# Tuning a nanobody against a DUF488 domain

The nanobody covers a mostly helical surface of a DUF488 domain-containing protein from Candidatus Bipolaricaulota. Glutamates and arginines dot the helices, and neighbouring loops contribute prolines and other nonpolar groups.

Target: MALRQTYLSMKSKLPPGAETVLVMRGRGNDDLAPAEELFHEFSELKGEFVPGCGYPSAIHYAWEKSDYERRFRSQIRANPRALARLKELADRATTRDIFLICYEGEDKPCHRHLLLEIAQEEFGAIVDPRPFRPAGDPNSP

Starting nanobody: QVQLVESGGALVQPGGSLRLSCAASGFTLSTYSARWYRQAPGKEREWVAGMMVLVGLTSYEDSVKGRFTISRDDARNTVYLQMNSLKPEDTAVYYCNVRSDDDYWGQGTQVTVSS

Numbering runs sequentially along each chain, without an antibody scheme. All structures and binding effects here are computed predictions, not measurements.

The nanobody's CDR2 loop, including Met52, Leu54, Val55 and Leu57, supplies much of the starting packing. Its Arg35, Arg99 and Asp101 form salt bridges, while framework Trp47 rests on the target's Tyr55, Pro56 and Glu64. Every swap is made in the nanobody, and each variant is built from the best design so far, the incumbent, replacing it only by coming out ahead.

## Variant 1

What do Thr31Leu in CDR1 and Leu57Glu in CDR2 do?

Result: Predicted binding is greatly reduced, and no reliable pose emerges. Thr31 only grazes the target's Glu117, but Leu57 lies against its Asp107, Lys108 and Pro109. Glutamate may sacrifice that packing and repel the aspartate.

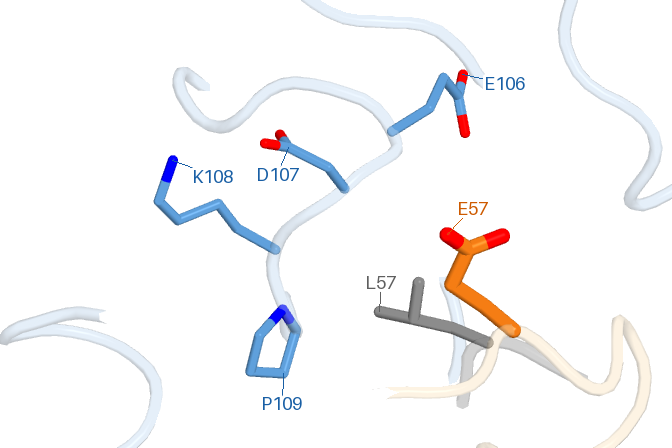
Leu57Glu beside target Asp107, Lys108 and Pro109, with the old side chain gray, the new one orange and target residues blue. Only one of the repeated predictions is pictured each time, with dashes for its possible hydrogen bonds; the text counts only contacts that most of the models share.

## Variant 2

How do Ser100Thr and Asp101Phe, both in CDR3, fare?

Result: The variant comes out behind in the prediction. Position 100 still only brushes the target's Arg70 and Arg73. Phe101 packs against target Arg73, Ser74 and Arg77 but gives up aspartate's salt bridge to Arg77, possibly a poor trade on so polar a surface.

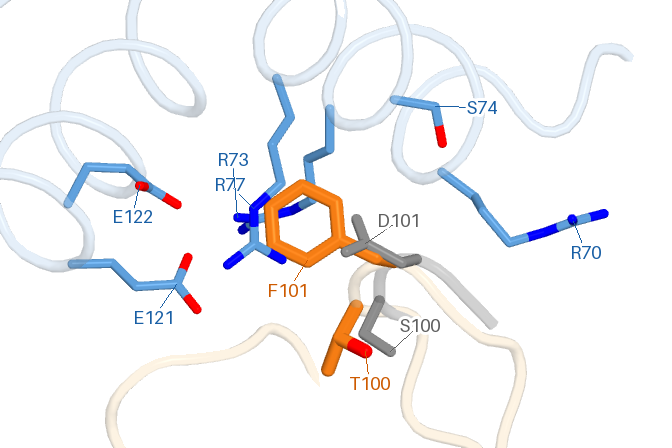
Asp101Phe and Ser100Thr near target Arg70, Arg73, Ser74 and Arg77.

## Variant 3

What follows from Thr31Tyr with Val55Thr in CDR2?

Result: The modelled interface deteriorates sharply, leaving no dependable placement. Val55 packs against the target's His113; threonine keeps the shape but replaces a methyl with a hydroxyl. Either that polarity or tyrosine's bulk at 31 could be responsible.

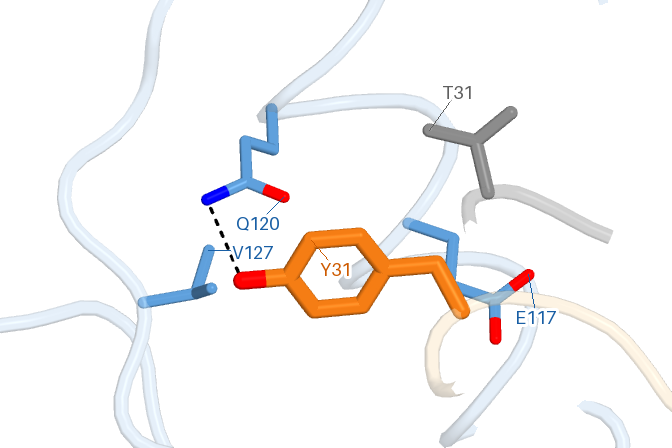
Thr31Tyr near target Glu117, Gln120 and Val127.

## Variant 4

What about Ser33Asp in CDR1 with Val55Ile?

Result: Predicted affinity decreases steeply, and the pose is uncertain. Ser33 donates a hydrogen bond to the target's Glu69, whereas aspartate would set one negative charge against another. Isoleucine might also crowd target His113.

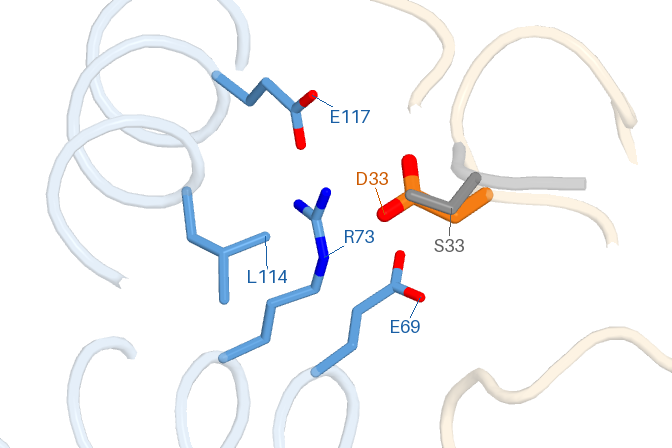
Ser33Asp near target Glu69, Arg73 and Glu117.

## Variant 5

What is the effect of Val53Trp in CDR2 with Ser100Gly?

Result: Predicted binding is improved, and this variant becomes the incumbent. Val53 touches the target's Glu117; tryptophan's broad ring also reaches Gln120, while Gly100 remains marginal. The nanobody's Leu54 gains a backbone hydrogen bond to target Glu117, and its Thr31 meets target Glu121. The extra contact may explain the gain, though neither swap is tested alone.

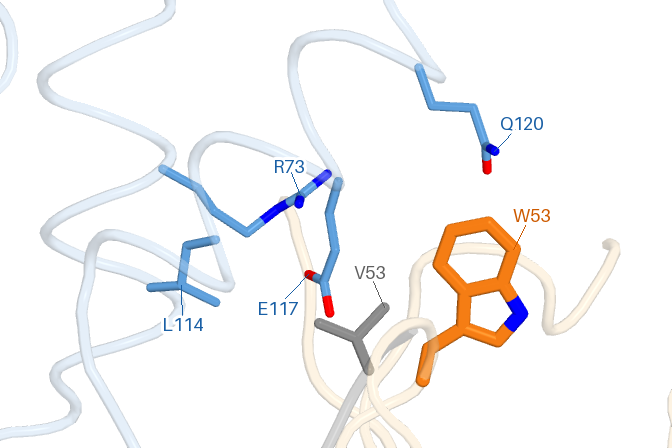
Val53Trp beside target Glu117 and Gln120.

## Variant 6

How does CDR2 respond to Leu54Ile and Leu57Ser?

Result: The pair is predicted to be very damaging, with no trustworthy pose. Leu54 nestles among the target's Leu116, Glu117, Val127 and Pro129, where isoleucine's earlier branch may fit badly. Serine at 57 would offer the target's loop much less to pack against.

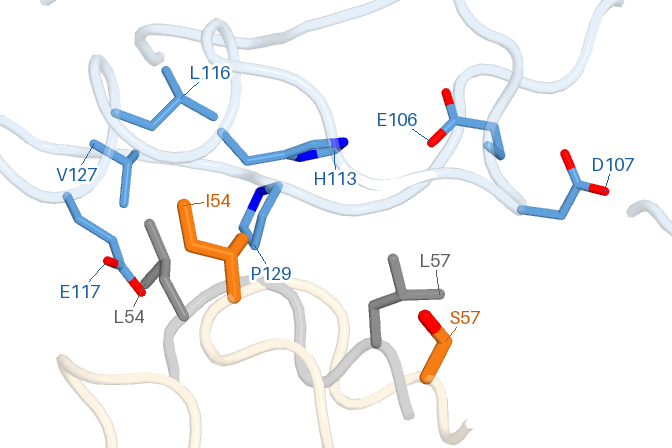
Leu54Ile and Leu57Ser near target Asp107, Leu116, Val127 and Pro129.

## Variant 7

What happens with Met52Ile and Leu54Glu in CDR2?

Result: The variant falls far behind in the prediction and finds no convincing pose. Flexible Met52 lies against the target's Pro109 and His113, which stiffer isoleucine may not manage. Glu54 would bring charge into a largely nonpolar patch, next to target Glu117.

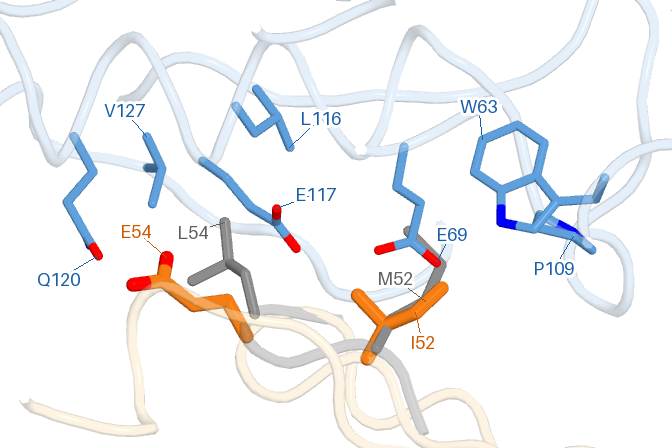
Leu54Glu and Met52Ile, laid onto the earlier pose, near target Pro109, Leu116 and Glu117.

## Variant 8

What do Ser30Arg and Tyr32His in CDR1 change?

Result: Predicted affinity increases, and both swaps are carried forward. Neither original residue holds a steady contact; His32 still has none, and Arg30 merely skims the target's Gln120. The nanobody's Trp53 gains a hydrogen bond to target Glu117 as Leu54 loses its own. These contacts do not clearly explain the gain.

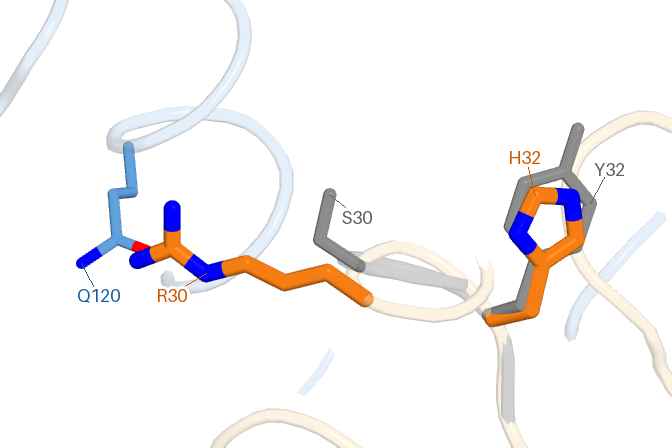
Ser30Arg and Tyr32His with target Gln120.

## Variant 9

How do Thr31Val and Leu54Ala compare with the incumbent?

Result: Predicted binding is much reduced. Val31 packs against the target's Glu121 as threonine does. Ala54 makes a backbone hydrogen bond to target Glu117 but cannot reach Leu116, Val127 or Pro129, making lost hydrophobic packing the likelier cause.

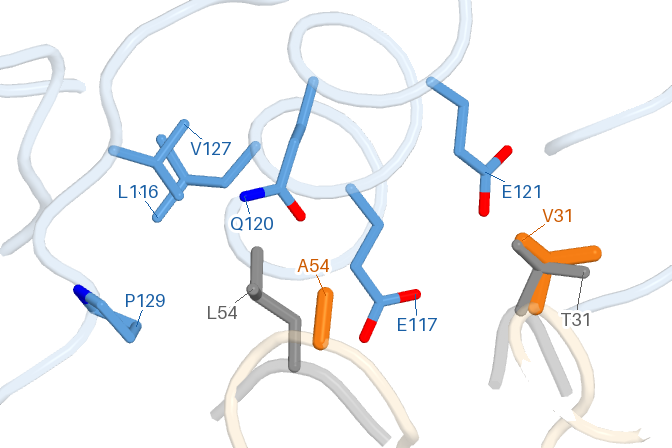
Leu54Ala and Thr31Val near target Leu116, Glu121, Val127 and Pro129.

## Variant 10

What comes of Ser33Pro with Ser59Glu in CDR2?

Result: The modelled interface deteriorates severely, and no pose is credible. Proline cannot supply Ser33's hydrogen bond to the target's Glu69 and may distort the backbone. Ser59 hardly meets target His60, but glutamate there adds negative charge facing an already acidic helix.

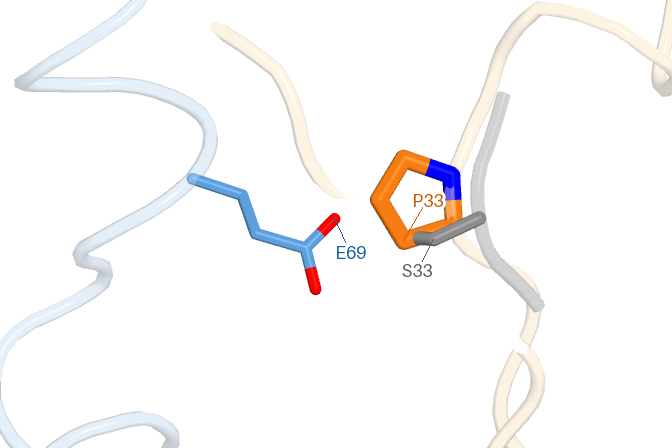
Ser33Pro, laid onto the earlier pose, beside target Glu69.

## Variant 11

What do Gly100Ser and Asp101Tyr do in CDR3?

Result: The pair is predicted to be advantageous and gives a new incumbent. The restored Ser100 makes only glancing contact. Tyr101 trades salt bridges with the target's Arg73 and Arg77 for packing against both and Ser74, plus a hydrogen bond to Glu122. The nanobody's Asp103 also gains a salt bridge to target Arg70. Tyrosine's hydroxyl may supply what phenylalanine lacks in variant 2, although the backgrounds differ.

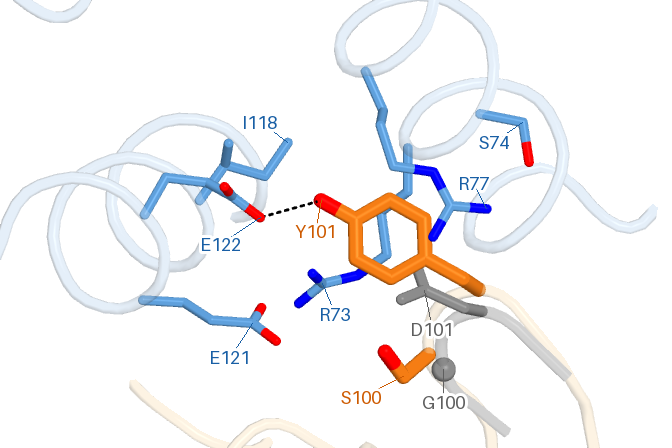
Asp101Tyr and Gly100Ser near target Arg73, Ser74, Arg77 and Glu122.

## Variant 12

How do Leu54Lys and Leu57Tyr fare?

Result: Predicted affinity decreases sharply. Lys54 abandons the nonpolar patch for a hydrogen bond to the target's Gln120. Tyr57 just grazes target Glu106, losing leucine's packing on Asp107, Lys108 and Pro109. The nanobody's Met52 and Val55 also leave target His113, suggesting that CDR2 is unseated.

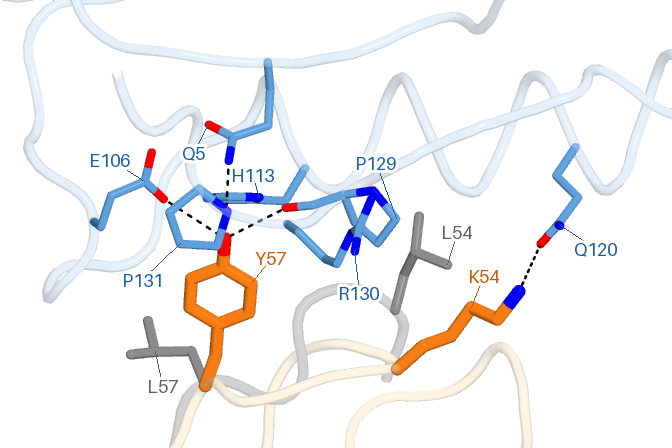
Leu57Tyr and Leu54Lys near target Glu106, His113, Gln120 and Pro129.

## Variant 13

What is the effect of Trp53Ile with Tyr101Asp?

Result: Predicted binding is essentially unchanged, so the incumbent stays. Ile53 loses tryptophan's contact with the target's Glu117. Asp101 regains salt bridges to target Arg73 and Arg77 but sits near the like-charged Glu121. The nanobody's Thr31 picks up contacts, perhaps compensating. Neither aromatic residue appears indispensable.

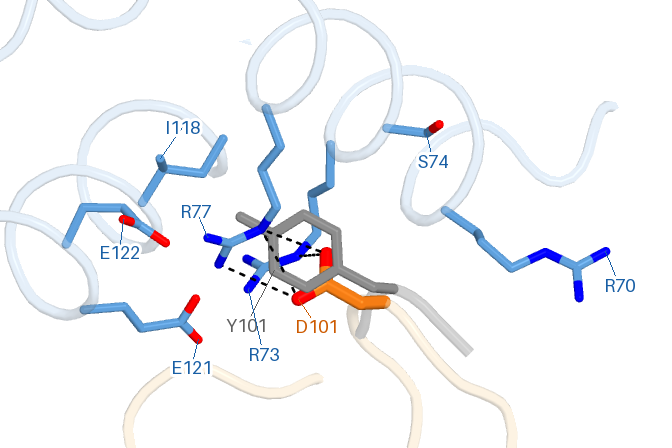
Tyr101Asp near target Arg73, Arg77, Glu121 and Glu122.

## Variant 14

What happens with Val55Asp and, in CDR3, Arg99Pro?

Result: The variant comes out far behind in the prediction, and the pose moves. Asp55 leaves the target's His113 to hydrogen-bond with His60. Pro99 packs against target Glu69 and Arg70 but forfeits arginine's salt bridge to Asp67. Losing either original contact could drive the shift.

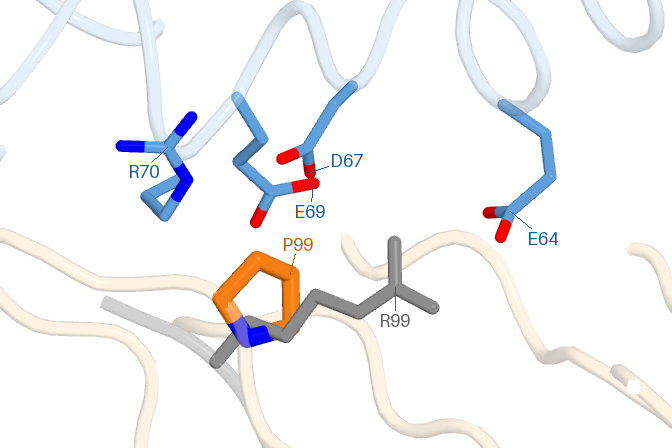
Arg99Pro near target Asp67, Glu69 and Arg70.

## Variant 15

What follows from Leu54Phe with Arg99Lys?

Result: Predicted binding is strongly reduced. Phe54 touches the same target residues as leucine but loses the backbone hydrogen bond to Glu117, so the ring may fit awkwardly. Lys99 keeps the salt bridge to target Asp67, while both it and the nanobody's Asp103 lose contact with target Arg70.

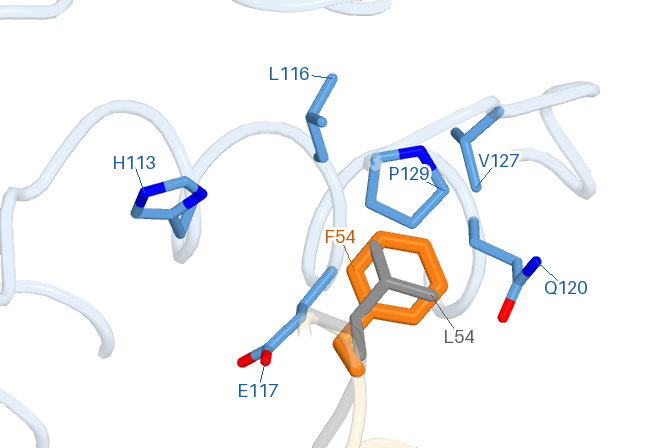
Leu54Phe among target Leu116, Glu117, Val127 and Pro129.

## Variant 16

How do Ser59Ile and Tyr101Arg compare with the incumbent?

Result: The modelled interface deteriorates greatly. Ile59 gains packing against the target's His60, but Arg101 keeps none of tyrosine's contacts. Repulsion from target Arg73 and Arg77 is a plausible reason.

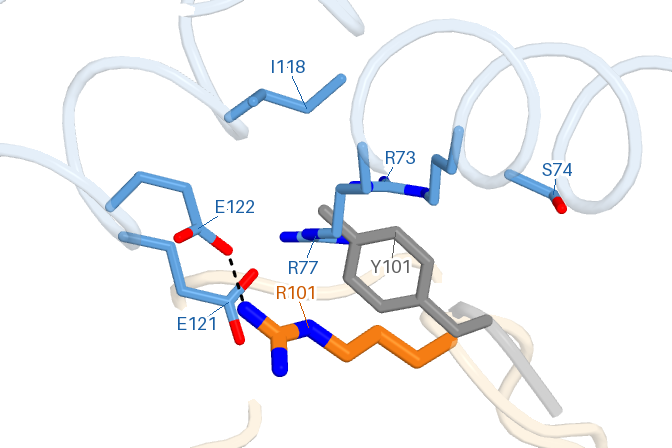
Tyr101Arg near target Arg73, Arg77 and Glu122.

## Variant 17

What do Ser33Lys and Ser59Tyr change?

Result: Together they are predicted to be highly damaging. Lys33 replaces serine's hydrogen bond with salt bridges to the target's Glu69 and Glu117, and Tyr59 packs on target His60 and hydrogen-bonds to Glu64. However, the nanobody's Trp53 loses its packing on target Glu117, and Leu54 its hydrogen bond there. The longer side chains may displace CDR2 despite their attractive contacts.

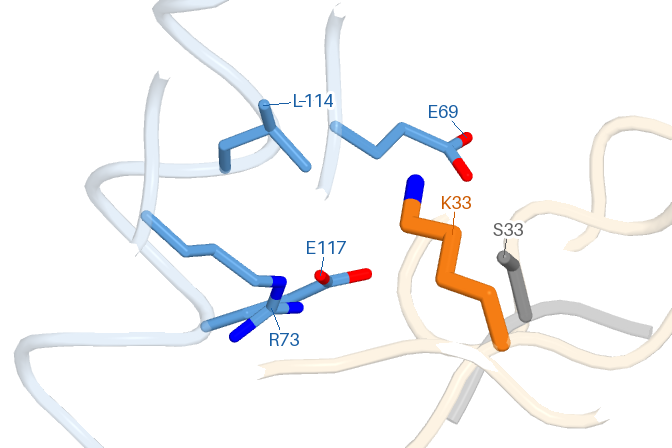
Ser33Lys near target Glu69 and Glu117.

## Variant 18

What comes of Thr31Ser with Arg99Lys?

Result: The pair is predicted to be tolerated, with no clear gain, and the incumbent stays. Ser31 keeps its packing on the target's Glu121 and adds hydrogen bonds to that residue and Arg73. Lys99 again pairs with target Asp67 and lets go of Arg70. This points to Phe54 as the likelier liability in variant 15.

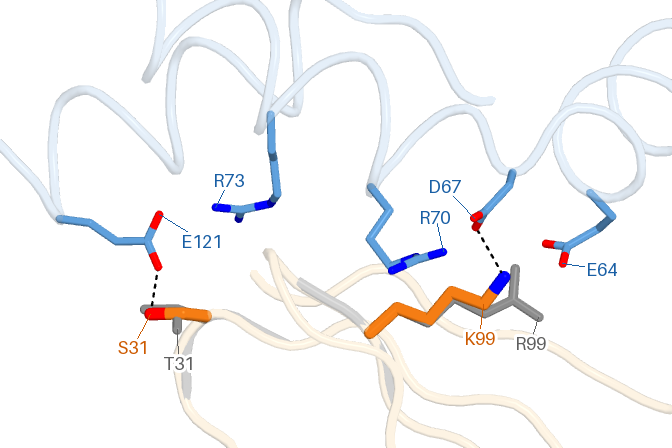
Thr31Ser and Arg99Lys near target Asp67, Arg70, Arg73 and Glu121.

## The final design

Variant 11 is the overall best, with a confidently modelled interface and predicted binding far better than the start's. It carries Ser30Arg, Tyr32His, Val53Trp and Asp101Tyr, with position 100 back at serine.

Final nanobody: QVQLVESGGALVQPGGSLRLSCAASGFTLRTHSARWYRQAPGKEREWVAGMMWLVGLTSYEDSVKGRFTISRDDARNTVYLQMNSLKPEDTAVYYCNVRSYDDYWGQGTQVTVSS

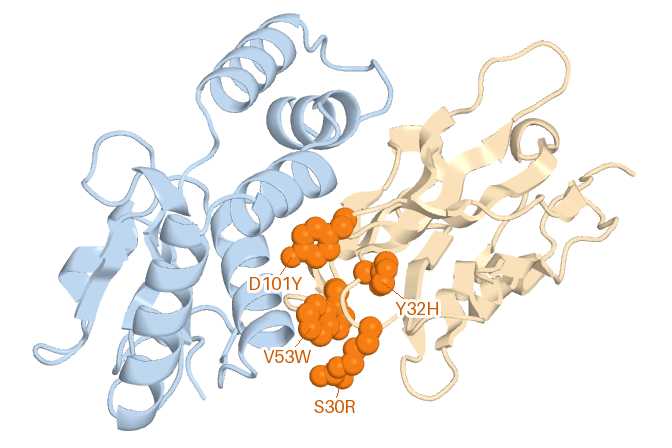
The final complex, with the target pale blue, the nanobody pale orange and side chains that differ from the start as orange spheres.

## What this target wants

The predictions favor a well-fitted, nonpolar CDR2. Leucine at nanobody position 54 suits the target's Leu116, Val127 and Pro129: every variant replacing it falls far behind, though each carries a second swap. With the same caveat, they favor keeping Met52, Val55 and Leu57 against the target's surface from Asp107 to His113. The nanobody's Arg35 and Trp47 hold steady contacts but go untested.

On the polar side, the predictions favor a small hydrogen-bond donor at nanobody position 33, facing target Glu69, and a positive side chain at 99, facing target Asp67. Position 101 accepts tyrosine or aspartate against target Arg73 and Arg77. Threonine or serine suits 31, and tryptophan at 53 is favored but replaceable.

They disfavor charge at nanobody positions 54, 55 and 57, arginine at 101, and larger side chains at 33 and 59, even where those create new salt bridges or hydrogen bonds.